The site on this target, a histidine phosphatase family protein from a Chloroflexota bacterium, is crowded with charge. A loop carries the acids D119, E120 and E121, while nearby helices present R80, E124, E128 and R129. A binder can pair with such groups or lie against their carbon stems, but any charge it buries must give up water.

Target sequence: MLKLYLIRHGETQWNAEGRIQGHSDIELNARGLEQARLLAARFRGEGAFDALYASPLRRAWRTATLVGEALNLPVISDARLIERSLGRLDGLTMPEIEEKFPDVHHAWHNGGPRPHIPDEEARETFIERTRSFLQDLRAQHHAGRVIAITHGGTINMLLMTGLNLDPERPLPFHIDNTSLNILHWGERGARLHLLNDTCHLHAPQPTFGTYSQYNAVQKINAAEVQ

Starting binder, a nanobody: QVQLVESGGGLVQPGGSLRLSCVASGFTSNMYMLNWFRQAPGKEREFVAGVLAGVDLKYYADSVKGRFTVSRDDAKNTVYLQMNSLKPEDTGVYYCKRREIGQPYGLWGQGTQVTVSS

Predicted complex (target, then binder):
Amino acid sequence: MLKLYLIRHGETQWNAEGRIQGHSDIELNARGLEQARLLAARFRGEGAFDALYASPLRRAWRTATLVGEALNLPVISDARLIERSLGRLDGLTMPEIEEKFPDVHHAWHNGGPRPHIPDEEARETFIERTRSFLQDLRAQHHAGRVIAITHGGTINMLLMTGLNLDPERPLPFHIDNTSLNILHWGERGARLHLLNDTCHLHAPQPTFGTYSQYNAVQKINAAEVQ
Amino acid sequence: QVQLVESGGGLVQPGGSLRLSCVASGFTSNMYMLNWFRQAPGKEREFVAGVLAGVDLKYYADSVKGRFTVSRDDAKNTVYLQMNSLKPEDTGVYYCKRREIGQPYGLWGQGTQVTVSS
């Protein structure tokens, strides 16, 4: 059985501001570095892993470097793991998108057909590179535990294609910074074993926990914009 | 400073072939996406084919699969589009677009005309 650990990079300043990042090479902020350290500590307790892949974008690469140090594994760069570019939306907040691209904003809120975004990465390209990554990964790793550190949109597409869901549908998975998302490949195909687990971001004791609630911030189409 | 130049367009009969070139200058990275687009008169630009450099992944629109091939010559900083079995529907201005990994926007070339007619 192959177990694929899909991990979203730590927080950046543009995450904190609600800005679309795409191919923009934004660094981790102080919170993101702390999230990555907590993630690395979690991995020290998880036992051995066979390989560690990462997006070459700095926010993912830096997160992966900390995990690699904790696991004594080299980080393998793979450009198929970069975030989807949303072209002219990259760098914009949702209010700025509402002002400058009202048709895109409308479609995201109301579920209608999304208009073309100038300069965006073609959907065919995004689907194909995520499929290619999984295909090569399966060929290279027949069994064991493999980590890929990447981005919210890319994790969504990897999950869609890995689970044989229709990649033309809206991307449905909510993926927080440094969350663990785990696919298992057995004889009957892939199973989603874990989704959006952020246990390492909370105290090891449930002293924060039984009555605490995560802040409910509405993120419109969050996987597509991150 | 940075520049993309398409060439190789022309007039060809149906069933014919053309080879387009996209020559890049002023770029310092080997980590990029380069895509070919085409635009027929009165239509929007549409994706045709492309490559993700670094992993040498090539991809094609359904309308051109099996007829068009992307290739690279890294020494000349050039990406090619070999177009075979051309149809009148392939007529348009062909553009290359290059986006460096880590950059928010791509750069477009100025285009080269392809006309398929008898």

Residues are numbered sequentially along each chain, not by an antibody scheme. All structures and binding effects here are computed, not measured. Each variant is built on the best design so far, the current lead, which is initially the starting nanobody.

## Variant 1: M33I

The M33I change is predicted to hurt binding badly. In CDR1, the binder's M33 rests against target E121. Isoleucine loses that contact and only grazes target H23 and I82. Both side chains are hydrophobic, so methionine's longer, flexible reach is probably what matters.

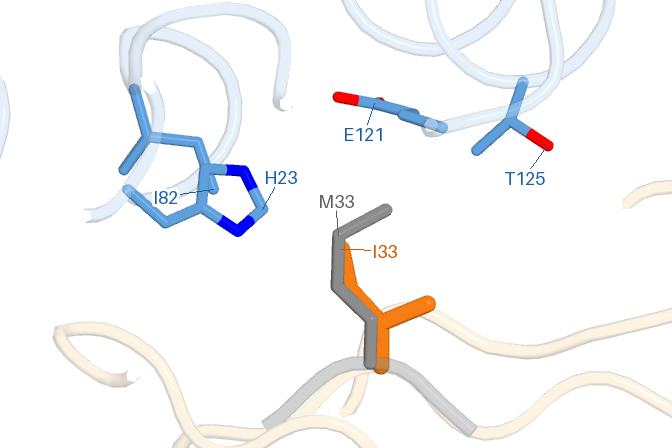
M33I near target H23, I82, E121 and T125, with the old side chain gray, the new one orange and target residues blue. The close-ups each come from a single predicted structure, whose polar contacts are dashed; the discussion ignores those that don't recur across predictions.

## Variant 2: Y105D

The Y105D variant's affinity is estimated to be far below the current lead's. Y105, in the binder's CDR3, lies against target R88, and with aspartate there the nanobody has no reliably predicted placement. An acid might seem a natural partner for arginine, but the broad aromatic ring may supply packing that a short side chain cannot.

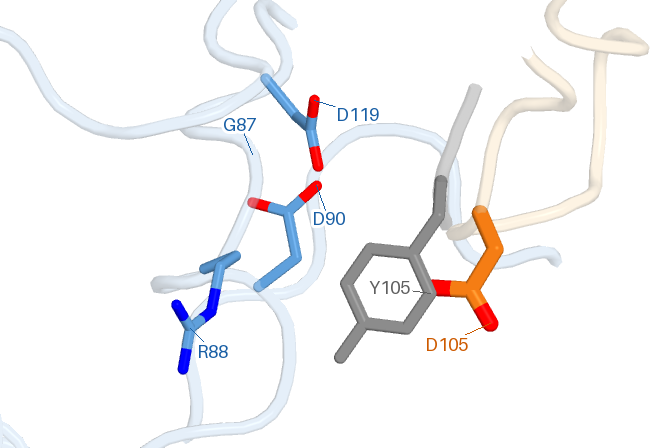
Y105D with target G87, R88, D90 and D119.

## Variant 3: L57I

It would seem that L57I leaves predicted affinity much lower. The binder's L57, in CDR2, nestles against target R80, R129 and S132. With isoleucine, no convincing complex emerges. The two residues are isomers, which suggests a problem of shape: isoleucine branches closer to the backbone.

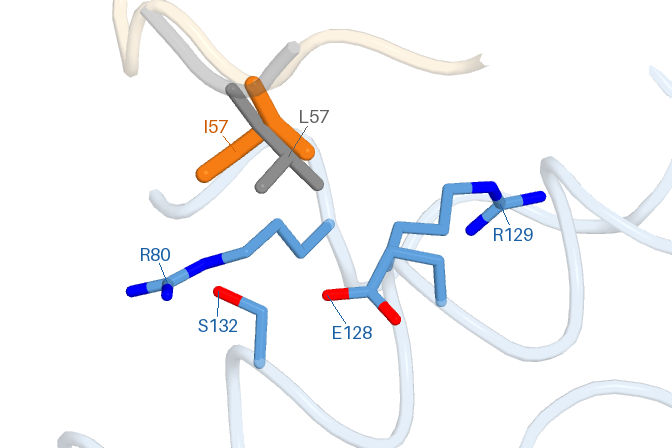
L57I with target R80, E128, R129 and S132.

## Variant 4: V55I+L57F+Y105T

The short version for V55I+L57F+Y105T: binding is expected to be much worse. The nanobody docks differently. Its residue 55 leaves target R80 for E121 and T125, and its residue 57 moves from R80, R129 and S132 to the target's H23, L57 and I82. Binder T105 loses the contact with target R88 and finds no lasting replacement. The new contacts evidently do not compensate, and no single substitution can be blamed.

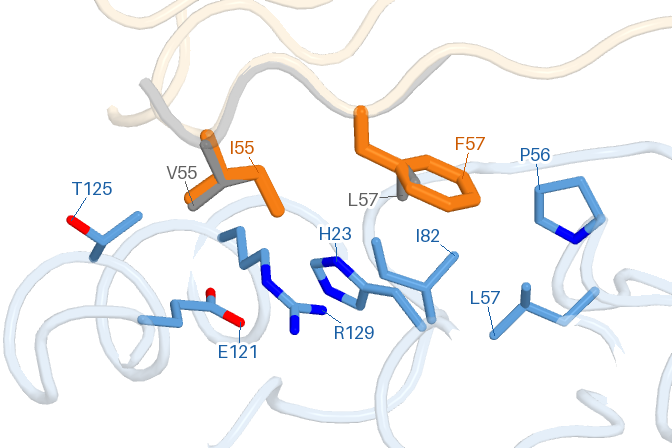
L57F and V55I, with the old binder laid onto the new pose, near target H23, P56, L57, I82, E121, T125 and R129.

## Variant 5: R99M

Against the target, R99M is predicted to perform better than the current lead. In CDR3, the binder's R99 leans on target H23 and hydrogen-bonds to the backbone of D119. Methionine keeps the H23 contact but gives up the hydrogen bond, and the salt bridge from binder K97 to target D119 also disappears.

Lost polar contacts do not explain a gain. One possibility is that arginine pays more to shed its water than it recovers, while methionine fills similar space without that cost. R99M is carried forward.

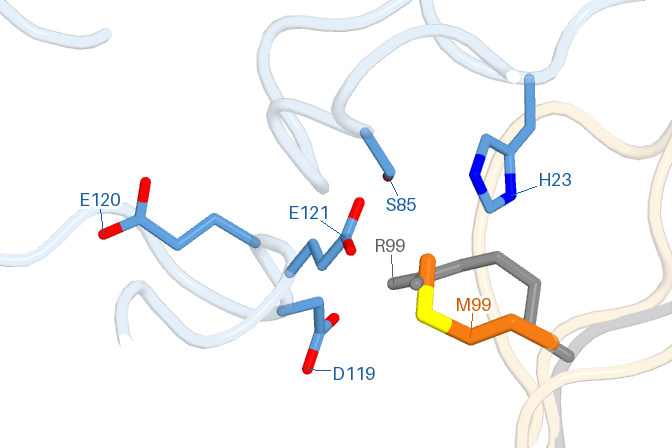
R99M with target H23, S85, D119, E120 and E121.

## Variant 6: L52I+I101T+P104G

Relative to the current lead, L52I+I101T+P104G probably binds far worse in the model. The binding orientation changes. In CDR2, the binder's L52 sits firmly against target A79, R80 and R129, which isoleucine only brushes. In CDR3, residue 101 trades the target's hydrophobic L57 and I82 for W61, and G104 loses proline's faint contacts. Poorer packing and a floppier loop could both contribute, but their effects cannot be separated.

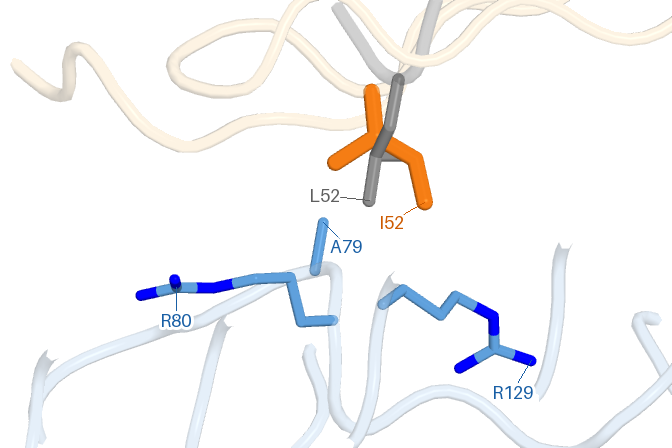
L52I with target A79, R80 and R129.

## Variant 7: V55L+Y59M+G106A

The V55L+Y59M+G106A change is predicted to help binding. In CDR2, L55 still meets target R80, and M59 takes over tyrosine's place against target T125 and E128. In CDR3, A106 lightly touches target D119, where glycine had no consistent contact. Meanwhile, binder M31 loses target P56, and binder L52 loses target R129.

These contacts offer no clear reason for the gain, and this comparison cannot credit any one substitution. All three join R99M in the current lead.

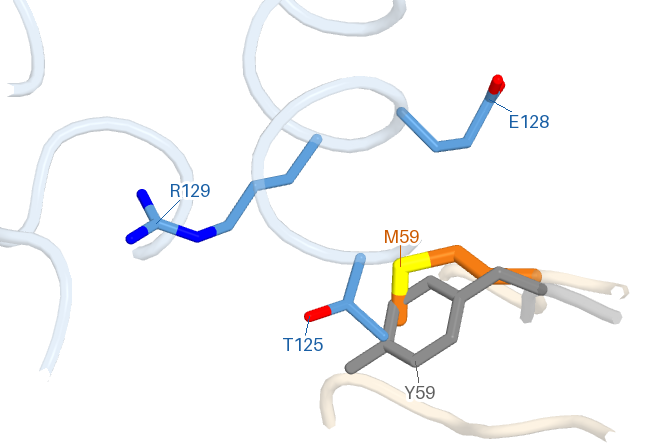
Y59M with target T125, E128 and R129.

## Variant 8: L57I

On this new background, the L57I variant's affinity is estimated to be far lower than the current lead's. This time the complex can be inspected: isoleucine keeps target R80 and S132 but loses R129, and the binder's framework residue F47 slips off target T125. Leucine's branch, farther from the backbone, may be what lets it span both arginines.

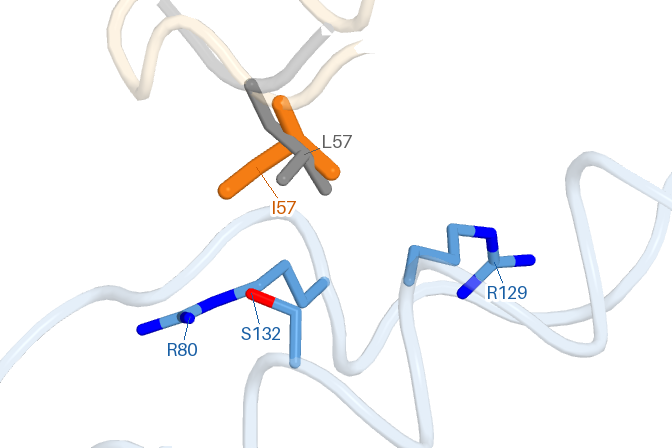
L57I with target R80, R129 and S132.

## Variant 9: M59Y

It would seem that M59Y leaves computed affinity much lower. The restored tyrosine touches target T125 and E128, as methionine does, and adds R129, so an extra contact need not be a benefit. A flexible chain may settle against this helix more easily than a rigid ring. This reversal isolates position 59 and supports keeping methionine.

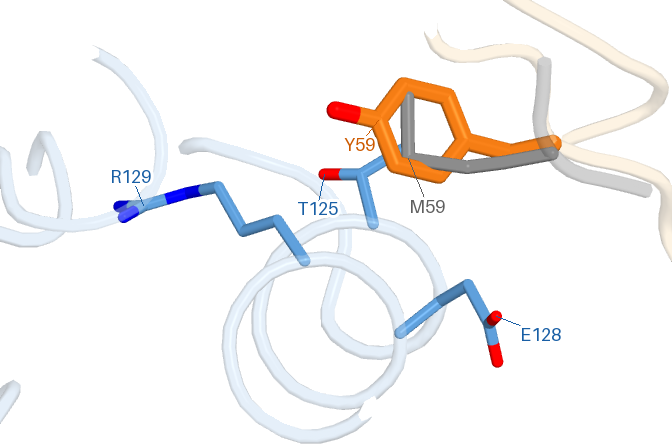
M59Y with target T125, E128 and R129.

## Variant 10: L57Q+M59T+P104W

The short version for L57Q+M59T+P104W: much weaker predicted binding. Polar side chains replace two hydrophobic CDR2 residues that cover target R80, T125, E128, R129 and S132. Bulky tryptophan replaces a proline that just skims target S24, G87 and D90. No dependable docking arrangement results. Lost CDR2 packing is a plausible cause, though the tryptophan may contribute.

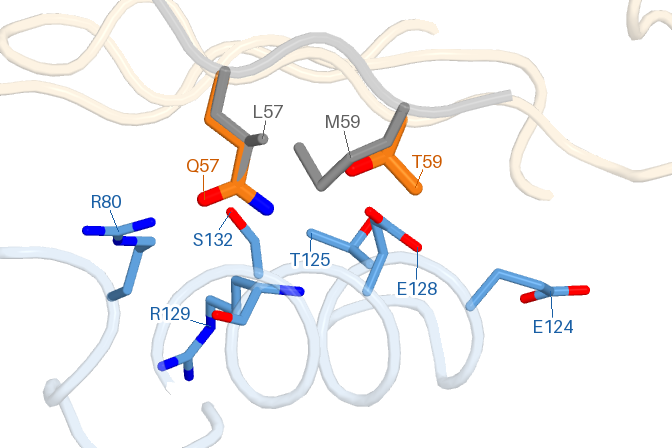
L57Q and M59T with target R80, E124, T125, E128, R129 and S132.

## Variant 11: L55V

Against the target, L55V is expected to outperform the current lead. The binder's L55 engages only target R80, whereas the smaller valine meets D78, A79 and R80. Binder M31 regains target P56, and binder L52 regains target R129. Valine probably lets the loop sit closer.

This suggests that variant 7 improved despite its V55L substitution. Valine is restored in the current lead, alongside M59, M99 and A106.

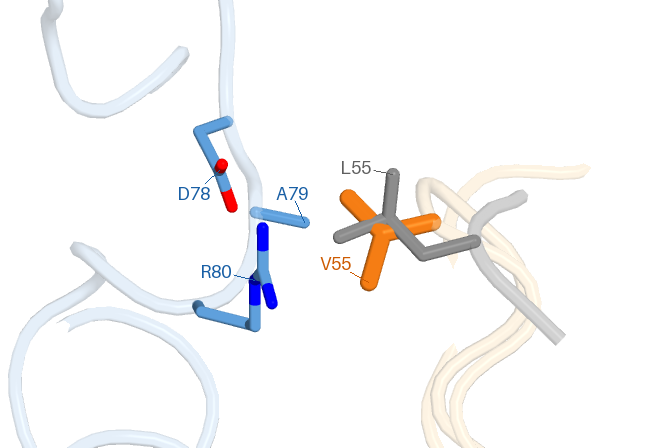
L55V with target D78, A79 and R80.

## Variant 12: L52P+L57A+G102L

Relative to the current lead, L52P+L57A+G102L is predicted to bind far worse. Both binder leucines that press on target R80 and R129 are removed. So is G102, whose backbone hydrogen-bonds to that of target H23. The model finds no trustworthy placement. Lost packing or a distorted CDR3 could each be responsible.

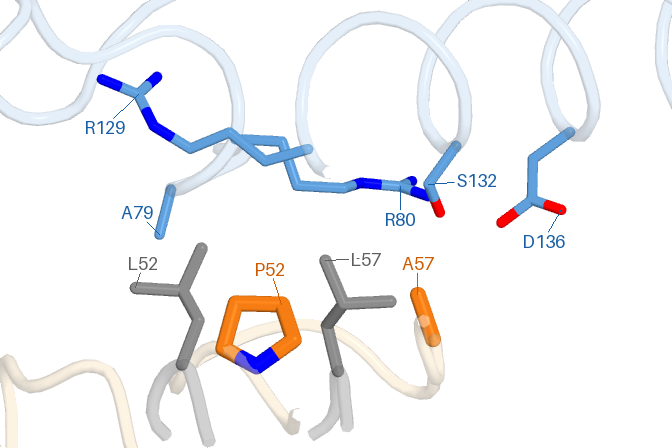
L52P and L57A with target A79, R80, R129, S132 and D136.

## Variant 13: L57R

The L57R change is predicted to hurt binding severely. In place of leucine's fit against target R80, R129 and S132, there is no well-defined complex. Putting a positive charge beside two arginines probably adds repulsion to the loss of shape that may also affect the other replacements here.

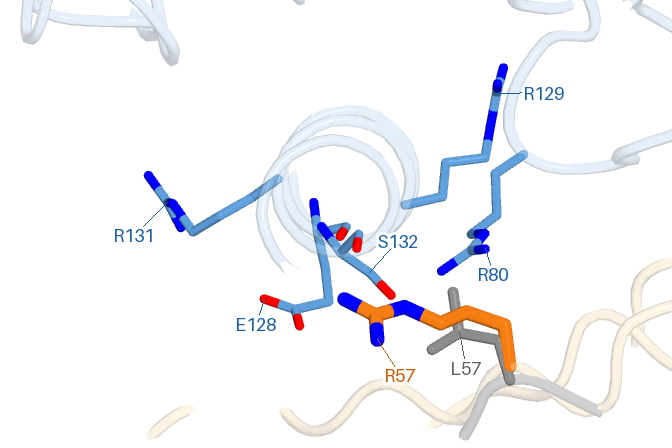
L57R laid onto the earlier design's pose, with target R80, E128, R129, R131 and S132.

## Variant 14: G54P

The G54P variant's affinity is estimated to be close to the current lead's. The binder's G54, in CDR2, only grazes target A79. Proline makes no lasting contact, and neighboring V55 loses target D78 and A79. A stiffer loop might offset those losses, but the contacts do not settle this. G54 stays.

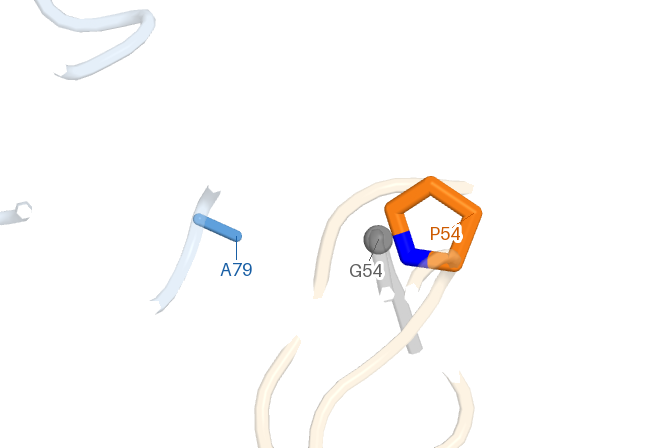
G54P with target A79.

## What the target wants

The best design is variant 11, Y59M+R99M+G106A relative to the start. It is predicted to bind far better than the starting nanobody, with a confidently modelled interface.

Final sequence: QVQLVESGGGLVQPGGSLRLSCVASGFTSNMYMLNWFRQAPGKEREFVAGVLAGVDLKMYADSVKGRFTVSRDDAKNTVYLQMNSLKPEDTGVYYCKRMEIGQPYALWGQGTQVTVSS

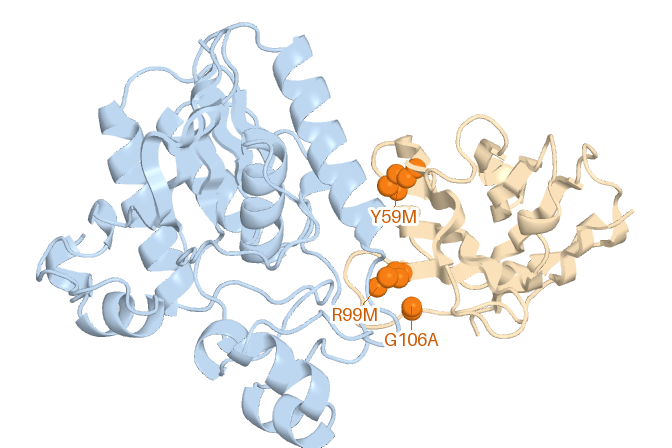
The whole final complex, with the target pale blue, the binder pale orange and side chains that differ from the start as orange spheres.

The predictions favor well-fitted nonpolar side chains on this charged surface. In the binder's CDR2, they call for leucine at 57 against target R80, R129 and S132, compact valine at 55, and flexible methionine at 59 against target T125 and E128. L52 adds packing, although it is never varied alone. Methionine is also preferred at binder position 33, reaching target E121, and at 99, against target H23 and S85.

The modelled hydrogen bonds run from binder K97 to the backbone of target D119 and E120, from W108 to D119, and from the G102 and Q103 backbone to H23. Binder F37 and F47 cover target A122, I101 meets target I82, and A106 rests on target D119, though their individual contributions are untested.

The predictions argue against isoleucine at binder positions 33 or 57, arginine at 57 or 99, leucine at 55 and tyrosine at 59. They also disfavor aspartate at 105, even though Y105 is not among the final design's main contacts.